# Nanobody design review: a Komagataeibacter DUF1868 protein

Target, a DUF1868 domain-containing protein from Komagataeibacter: MVARKNGGKNLGLARRRGGGQPEEKKAVLFNQNKFHPDGRPRYFPGNTVICHLPRDGAFFHAMLDLHNQMGQFDFAAKIALLPPSSYHMTVFDGLNNSRRGKRTWPRDLARDTPMPQCDAWAGERLRAFPGRLPNPLRMRPARPDTLRDRQGCRIRLEALDREGANALRRFRASLAAHLGMHDAWQERYVFHATIGYRIRAFTAREAGEFADVMVQWQGRMAARLPEIDLGPPEFCLFDDMHAYHRQFLVA

Starting nanobody, numbered sequentially: QVQLVETGGGLVQPGGSLRLSCTASGFDFNIFFMRWVRQAPGKGLEWLSGISGFLLFPTYADSVKGRFTISRDNAKNTLYLQMNSLQPDDTAVYFCAAFGYLPGPGGYGRGYYKYWGQGTQVTVSS

Modelled complex:
């Protein structure tokens, strides 16, 4: 970038310009079902099975480190960072309006069922669900991967060992069967903790900077956090991406 | 009450070194991203360096990379800046600051300085 340093501050009213055409189509927007273009959360109700990050745990504090560093980068204006109180790992996605047209929608639930009734339906079935995960659920940050880590504003997680991975796989499969929700992505699901959502497209420079940050932090966390212990999974309701309200423990 | 108190400033010759300290009280120092910022005579604020609270990863402005080293001792609630190879244009008041992140009026997040020290003068001159 070789632009002259001139801040270009102009508070006066300018005359309307006529005839220009290169100046429309300004922003490509992402996650518009979850966030306003200005980054405020939208009403986006649903339910899910998650493990909140323990607030006294090392991983929670490492996520805070990343959260607080984000503000120094130009791309941060294009990300809606989440409140740390919302930090969690999803174990099993539940129901929300964006899934009504998916093949994974429960067979025994009408696709136009209002969300409060979807929440009640899922909650009743999950209270009767007999499956269990190890307690604590032992995870770790995945090794950095330049292709995967530049795709989302998240830290990827994996089970600490094969037994935990198998337990998660079986738990997810059993949960899907119990709800009549065929999960075609079950074996390819990538566990993670989300720190924010992109809401506007990056420039090429911003995309490169973002990718470098996320790959670097994935590696830093993998090197410094040998184990992340999570509690029992929680059935939660949410009205937006900022807060997940635990109804009961699934176990 | 929150306090950030800088010490270690003074007069030094070109090529010299100084070590600044910043002692914190009244807030949870360990969870804050801490920064050093300076203001040269007649200039605006210039960010120099920052360090995360838990994993202790440092960052540096290009103008000081390789010459300055940030560190912190969370047990002593103290932030440090080791400054080497000082030059006259490093003359400034040096501030310690706790840096946070909050949503702006439009919902976009942005960084802000939540707590500031009073600053310590560094003068580099023959």
């Amino acid at each position: 970038m070789v632009a002259r340093k001139n801040g270009g501050k102009n508070l006066g009213l300018a005359r309307r310009r006529g005839g220009g055409q290169p100046e429309e189509k300004k922003a490509v927007l992402f996650n518009q079902n979850k966030f306003h273009p200005d980054g405020r959360p939208r009403y986006f109700p649903g339910n899910t099975v998650i493990c909140h990050l323990p607030r006294d745990g090392a991983f929670f504090h490492a996520m805070l480190d990343l959260h607080n560093q984000m503000g120094q980068f130009d791309f941060a204006a294009k990300i809606a960072l989440l409140p740390p109180s919302s930090y969690h790992m999803t174990v099993f996605d539940g129901l929300n309006n964006s899934r009504r047209g998916k093949r994974t929608w429960p067979r025994d639930l009408a696709r136009d069922t209002p969300m409060p009734q979807c929440d009640a339906w899922a909650g009743e079935r999950l209270r009767a669900f007999p499956g269990r995960l190890p307690n604590p659920l032992r995870m770790r940050p995945a090794r950095p991967d330049t292709l995967r880590d530049r795709q989302g504003c998240r830290i990827r997680l994996e089970a600490l060992d094969r037994e935990g991975a198998n337990a998660l796989r079986r738990f997810r499969a059993s949960l899907a069967a119990h709800l009549g929700m065929h999960d075609a992505w079950q074996e390819r699901y990538v566990f993670h903790a989300t720190i924010g959502y992109r809401i506007r497209a990056f420039t090429a420079r911003e995309a490169g900077e973002f990718a470098d940050v996320m790959v670097q932090w994935q590696g830093r966390m993998a090197a410094r956090l040998p184990e992340i212990d999570l509690g029992p999974p929680e059935f939660c309701l949410f009205d937006d991406m900022h807060a997940y309200h635990r109804q009961f423990l699934v176990a | 009450q929150v306090q950030l108190v800088e010490t270690g400033g003074g007069l030094v010759q070109p090529g010299g070194s100084l070590r600044l300290s910043c002692t914190a009280s009244g807030f949870d120092f360990n969870i804050f991203f801490m920064r050093w910022v300076r203001q040269a005579p007649g200039k605006g604020l210039e960010w120099l360096s920052g360090i995360s609270g838990f994993l202790l990863f440092p960052t540096y402005a290009d103008s000081v990379k390789g010459r300055f080293t940030i560190s912190r001792d969370n047990a002593k609630n103290t932030l440090y800046l080791q400054m080497n190879s000082l030059q006259p244009d490093d003359t400034a008041v040096y501030f310690c600051a706790a840096f946070g992140y909050l949503p702006g009026p439009g919902g976009y997040g942005r960084g802000y300085y939540k707590y500031w020290g009073q600053g310590t003068q560094v003068t580099v001159s023959s």

All structures and binding outcomes here are computed predictions, not measurements.

## Round 1: F54Y

From what the model says, F54Y likely diminishes binding. In CDR2, F54 rests against target A58, H61 and A62, and its backbone hydrogen-bonds to target D65. The tyrosine variant cannot be placed reliably, perhaps because this helical patch has little room for a hydroxyl. The starting nanobody remains the working design.

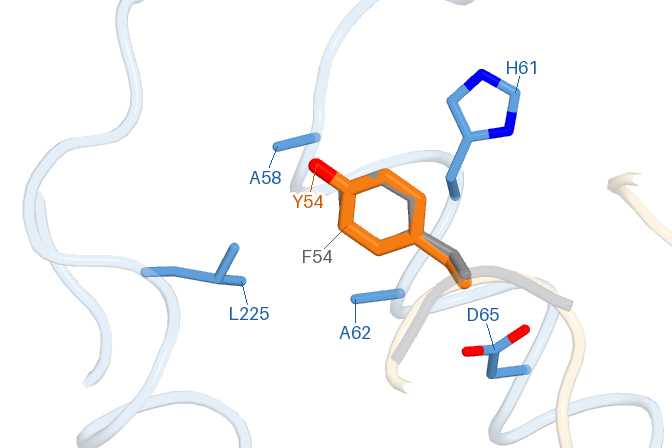
F54Y near target A58, H61, A62 and D65, with the old side chain gray, the new one orange and target residues blue. These views use one predicted model apiece and draw its polar contacts as dashes; some don't hold up in repeat predictions, and the text doesn't count them.

## Round 2: Y101R

With Y101R in place, the binder is predicted to match the working design. The CDR3 tyrosine lies against target H67, G71 and L81. Arginine keeps only H67, adding a hydrogen bond, while the binder moves and its F33 leaves target N68. Gains and losses may cancel, and Y101 stays.

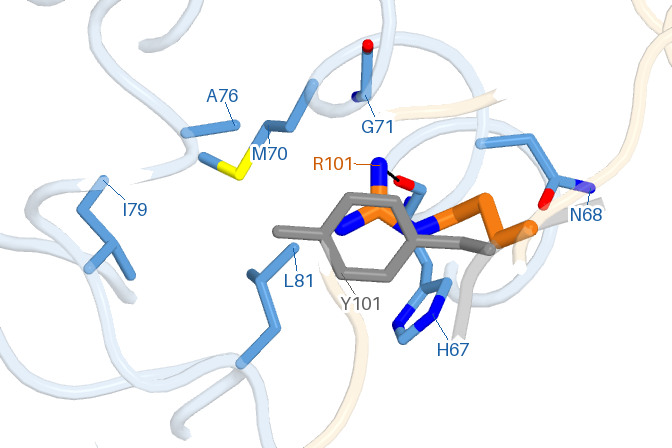
Y101R near target H67, G71 and L81.

## Round 3: F57Y

F57Y is a probable wash in the model. In CDR2, F57 meets target W217 and R220, whereas tyrosine meets only R220. Binder F33 loses target Q69, but binder I31 and Y108 reach target L64 and G39 respectively, possibly compensating. F57 stays.

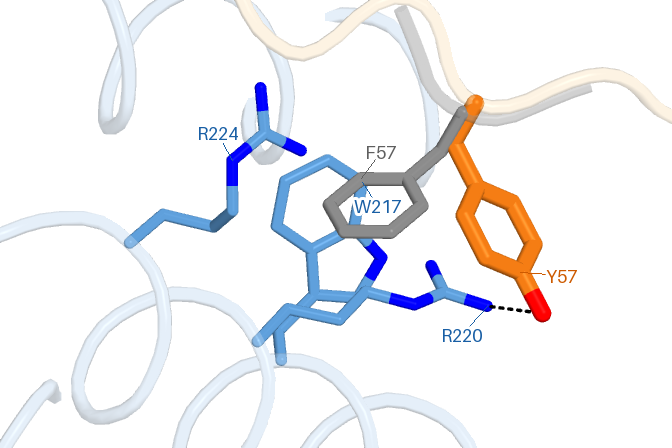
F57Y beside target W217, R220 and R224.

## Round 4: T59N/F99W

T59N/F99W leaves the predicted hold looser than the working design's. T59 in CDR2 grazes target Q69 and Q72, and F99 in CDR3 grazes target N68. The variant has no dependable modelled arrangement. Tryptophan may be too bulky, but neither replacement can be blamed alone, and both are dropped.

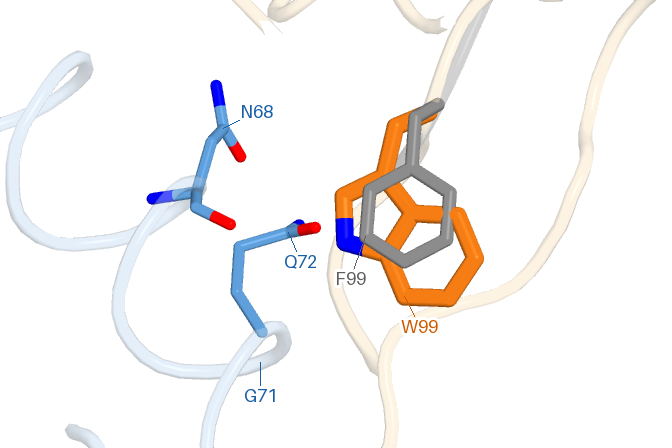
F99W near target N68, G71 and Q72.

## Round 5: F54L/Y108I

The model suggests that F54L/Y108I likely weakens binding. It removes the binder's rings beside target A58, H61 and A62 (F54) and at the edge of target D38 (Y108). The new contacts are too uncertain to read. A need for phenylalanine at 54 would fit round 1, though Y108I may contribute. Neither is kept.

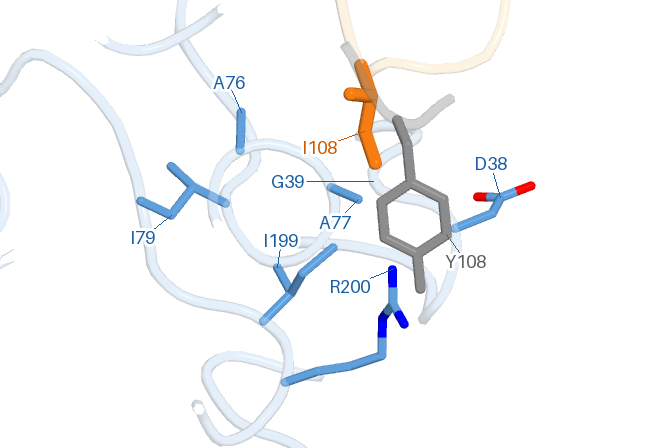
Y108I near target D38 and G39.

## Round 6: I31L/Y112H

With I31L/Y112H in place, the modelled binder appears to outbind the working design. In CDR1, I31 only brushes target N68, while leucine sits against target L64 and hydrogen-bonds to N68 through the backbone. In CDR3, Y112 has no lasting partner, while histidine hydrogen-bonds to target H67.

The binder also resettles: its F99 takes over from F33 against target N68, and its G107 gains a backbone hydrogen bond to target S85. Either replacement could be improving the fit along the helix, and both enter the working design.

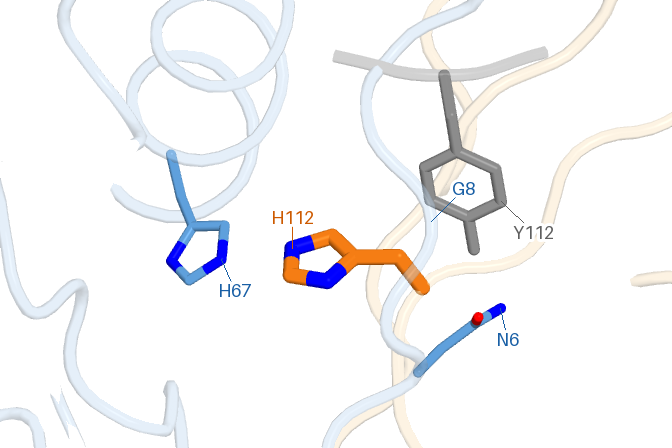
Y112H near target N6, G8 and H67, with the old binder laid onto the new pose.

## Round 7: K114D

K114D is a probable large improvement in the model. The CDR3 lysine lies against target G8, while aspartate only skims target A3 and R4. As the binder adjusts, its F33 regains target N68 and its T59 hydrogen-bonds to target Q69.

The target's N-terminal stretch is rich in lysine and arginine, so reversing the charge plausibly relieves repulsion, although no salt bridge appears. K114D joins the working design.

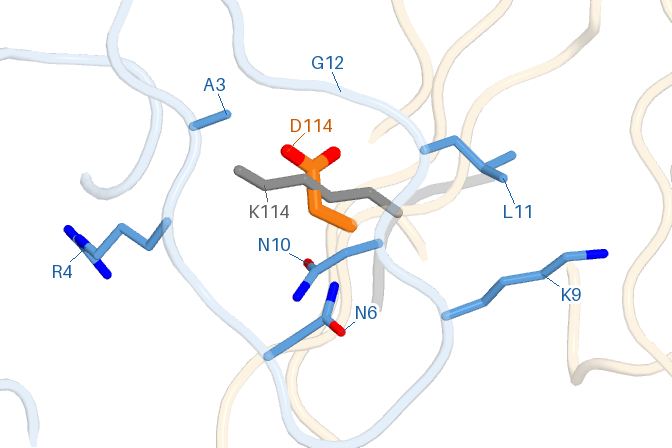
K114D near target A3, R4, N6 and K9.

## Round 8: F57W/Y113E

F57W/Y113E loosens the predicted hold. Tryptophan keeps target R220 but loses W217, and binder W47 reaches target A14. CDR3 position 113 has no stable contact before or after. Since F57Y also loses W217 without an overall cost, the contacts do not explain the decline. Both are dropped.

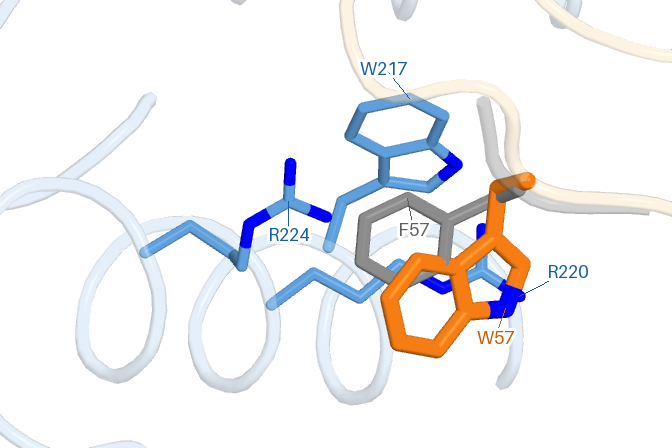
F57W beside target W217, R220 and R224.

## Round 9: F99Q

According to the model, F99Q likely diminishes binding sharply. Binder F99 now covers target N68 and G71. Glutamine trades both for a hydrogen bond to target Q72, and the binder moves. That bond seems a poor substitute for a flat ring over the helix surface that glycine leaves exposed. F99 stays.

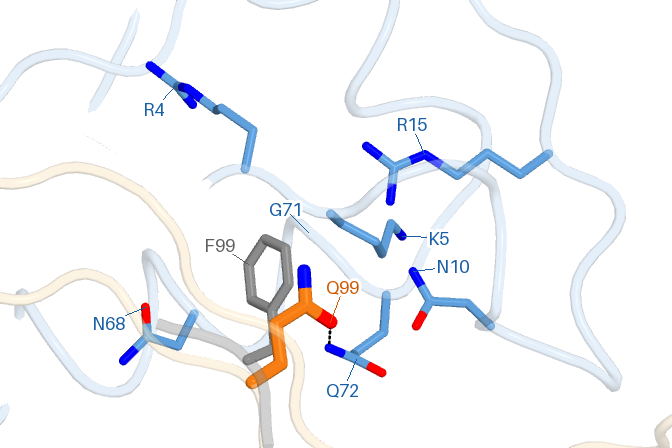
F99Q near target N68, G71 and Q72.

## Round 10: S52K/R110Y

With S52K/R110Y in place, the binder is predicted to fall far short of the working design. S52 in CDR2 nestles against target D65 and hydrogen-bonds to it, while R110 in CDR3 has no regular partner. The variant finds no convincing placement. Lysine may crowd D65 despite its complementary charge, but its effect is not isolated. Neither is kept.

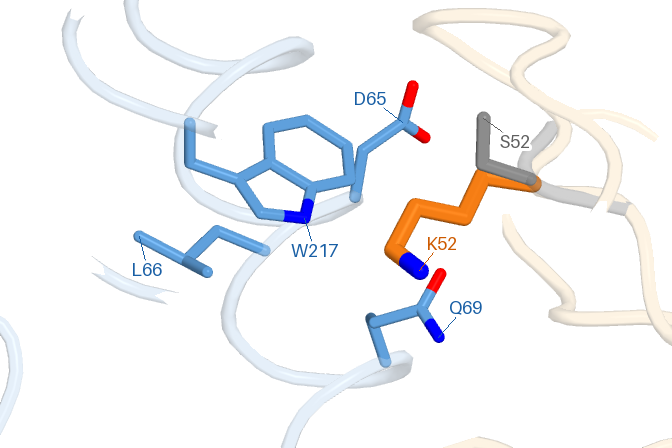
S52K near target D65, L66, Q69 and W217, with the variant laid onto the earlier design's pose.

## Round 11: F99V

F99V is a probable large impairment in the model. Valine meets target Q72 instead of N68 and G71, and the repositioned binder loses the hydrogen bond from its T59 to target Q69. Hydrophobicity without the ring's reach seems insufficient, so F99 stays.

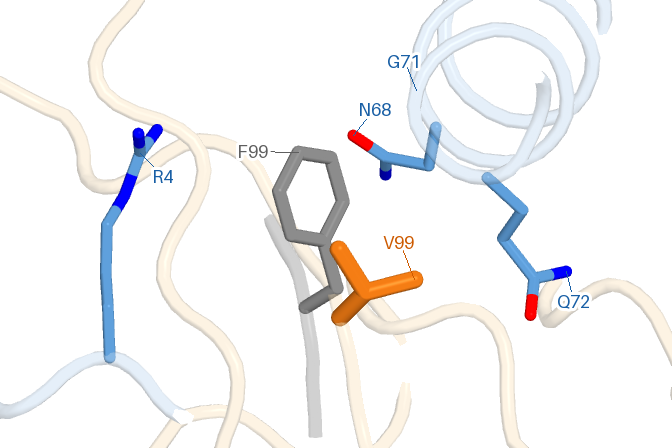
F99V near target N68, G71 and Q72.

## Round 12: F33S/F57E

F33S/F57E leaves the computed hold looser. In CDR1, F33 spans target N68, Q69 and Q72, while serine only hydrogen-bonds to Q72. Glutamate at 57 gives up target W217 but forms salt bridges with R220 and R224.

The binder shifts, bringing its F99 against target Q72 and breaking the hydrogen bonds from its R35 and T59 to target Q72 and Q69. The salt bridges apparently cannot offset these losses, and the pair is dropped.

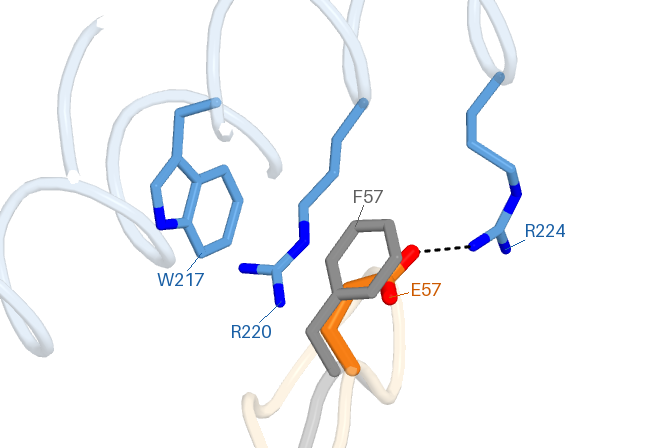
F57E beside target W217, R220 and R224.

## Round 13: F99T

By the model's account, F99T likely reduces binding greatly. The ring's contact with target N68 and G71 gives way to glancing touches on N68 and Q72. The displaced binder's Y108 reaches target P41, but its T59 and H112 lose their hydrogen bonds to target Q69 and H67. Threonine is probably too small to support the original arrangement. F99 stays.

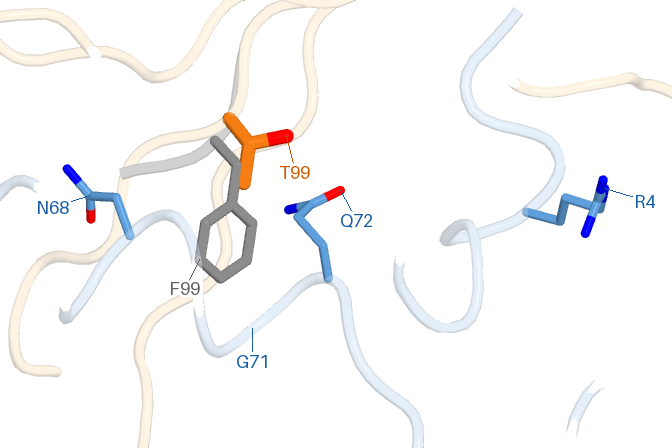
F99T near target N68, G71 and Q72.

## Round 14: F33S

With F33S alone, the modelled binder appears to underperform the working design. Serine merely grazes target N68 and Q72 and loses Q69. Binder F99 moves against target L11 and Q72, while binder R35 and T59 again lose their hydrogen bonds. The ring may position these neighbours, and its removal could suffice to explain round 12. F33 stays.

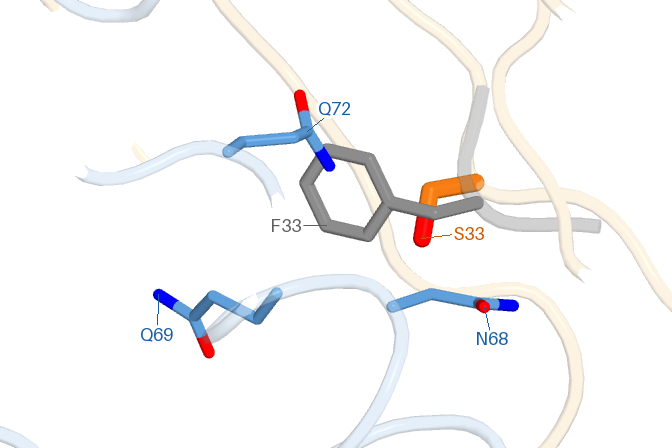
F33S near target N68, Q69 and Q72.

## Round 15: L31M/Y108L

L31M/Y108L is computed to be a probable wash. Methionine, also aliphatic, preserves leucine's contact with target L64 and the backbone bond to N68. Binder position 108 loses only faint contacts with target S85 and A243, and a shift brings binder Y115 against target A3. Little of importance seems to change, and neither replacement is adopted.

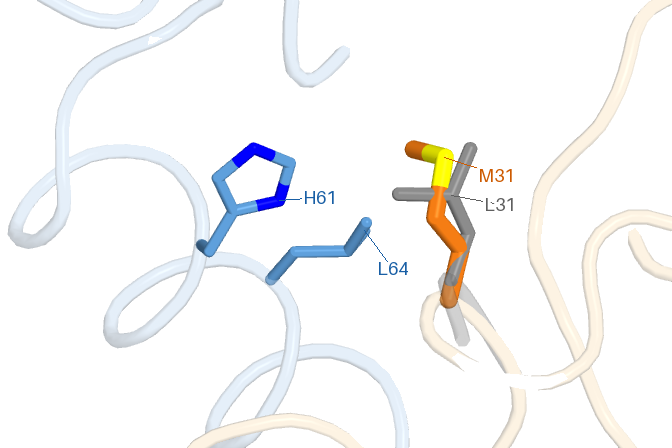
L31M beside target H61 and L64.

## Round 16: F99I/G107N

F99I/G107N leaves the predicted hold much looser. Isoleucine retains target G71 but not N68, and asparagine loses glycine's backbone bond to target S85. The binder moves, and its T59 no longer bonds to target Q69. Losing the ring fits the earlier results at 99, but either replacement may contribute. Both are dropped.

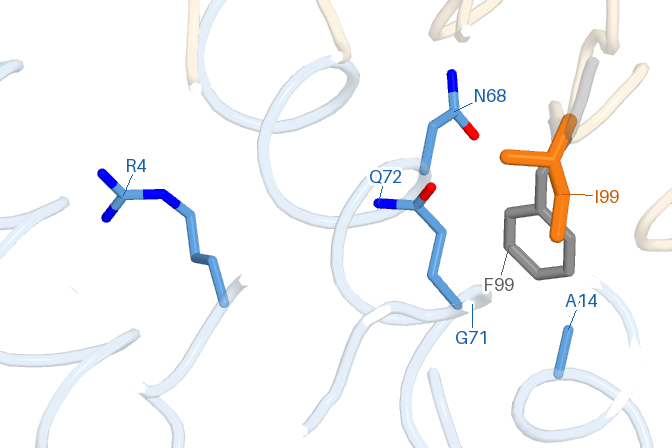
F99I near target N68, G71 and Q72.

## The resulting design and what the target favors

The best design carries I31L/Y112H/K114D and is predicted to bind far better than the start, with a confidently modelled interface.

Final sequence: QVQLVETGGGLVQPGGSLRLSCTASGFDFNLFFMRWVRQAPGKGLEWLSGISGFLLFPTYADSVKGRFTISRDNAKNTLYLQMNSLQPDDTAVYFCAAFGYLPGPGGYGRGHYDYWGQGTQVTVSS

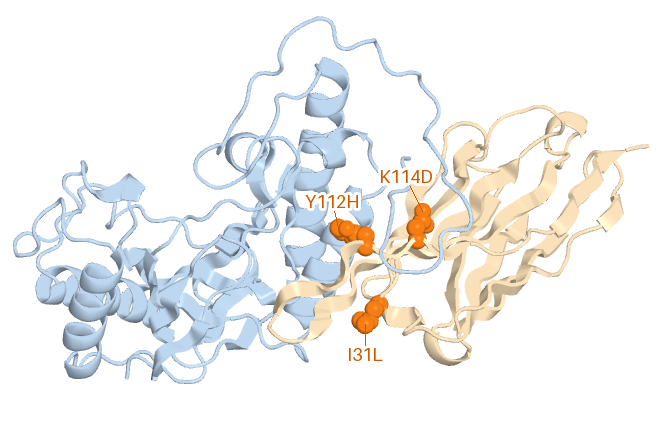
The whole final complex, with the target pale blue, the binder pale orange and side chains that differ from the start as orange spheres.

The predictions favor a binder that follows the target's helical surface from A58 to G71, with phenylalanine at binder positions 33, 54 and 99. Small S52 and the binder backbone from 53 to 55 hydrogen-bond to target D65, while binder R35 and T59 bond to target Q72 and Q69. An aliphatic residue at 31 and histidine at 112 are favored as a pair. The clearest single gain comes from aspartate at 114, facing the target's basic N-terminus.

Binder L55 and F57 cover the patch around target W217. Tyrosine at 57 is tolerated, as is arginine at 101. The predictions disfavor trading the rings at 33 or, especially, 99 for smaller side chains, even when a new hydrogen bond results. On weaker evidence from paired replacements, they also disfavor enlarging binder S52 or G107.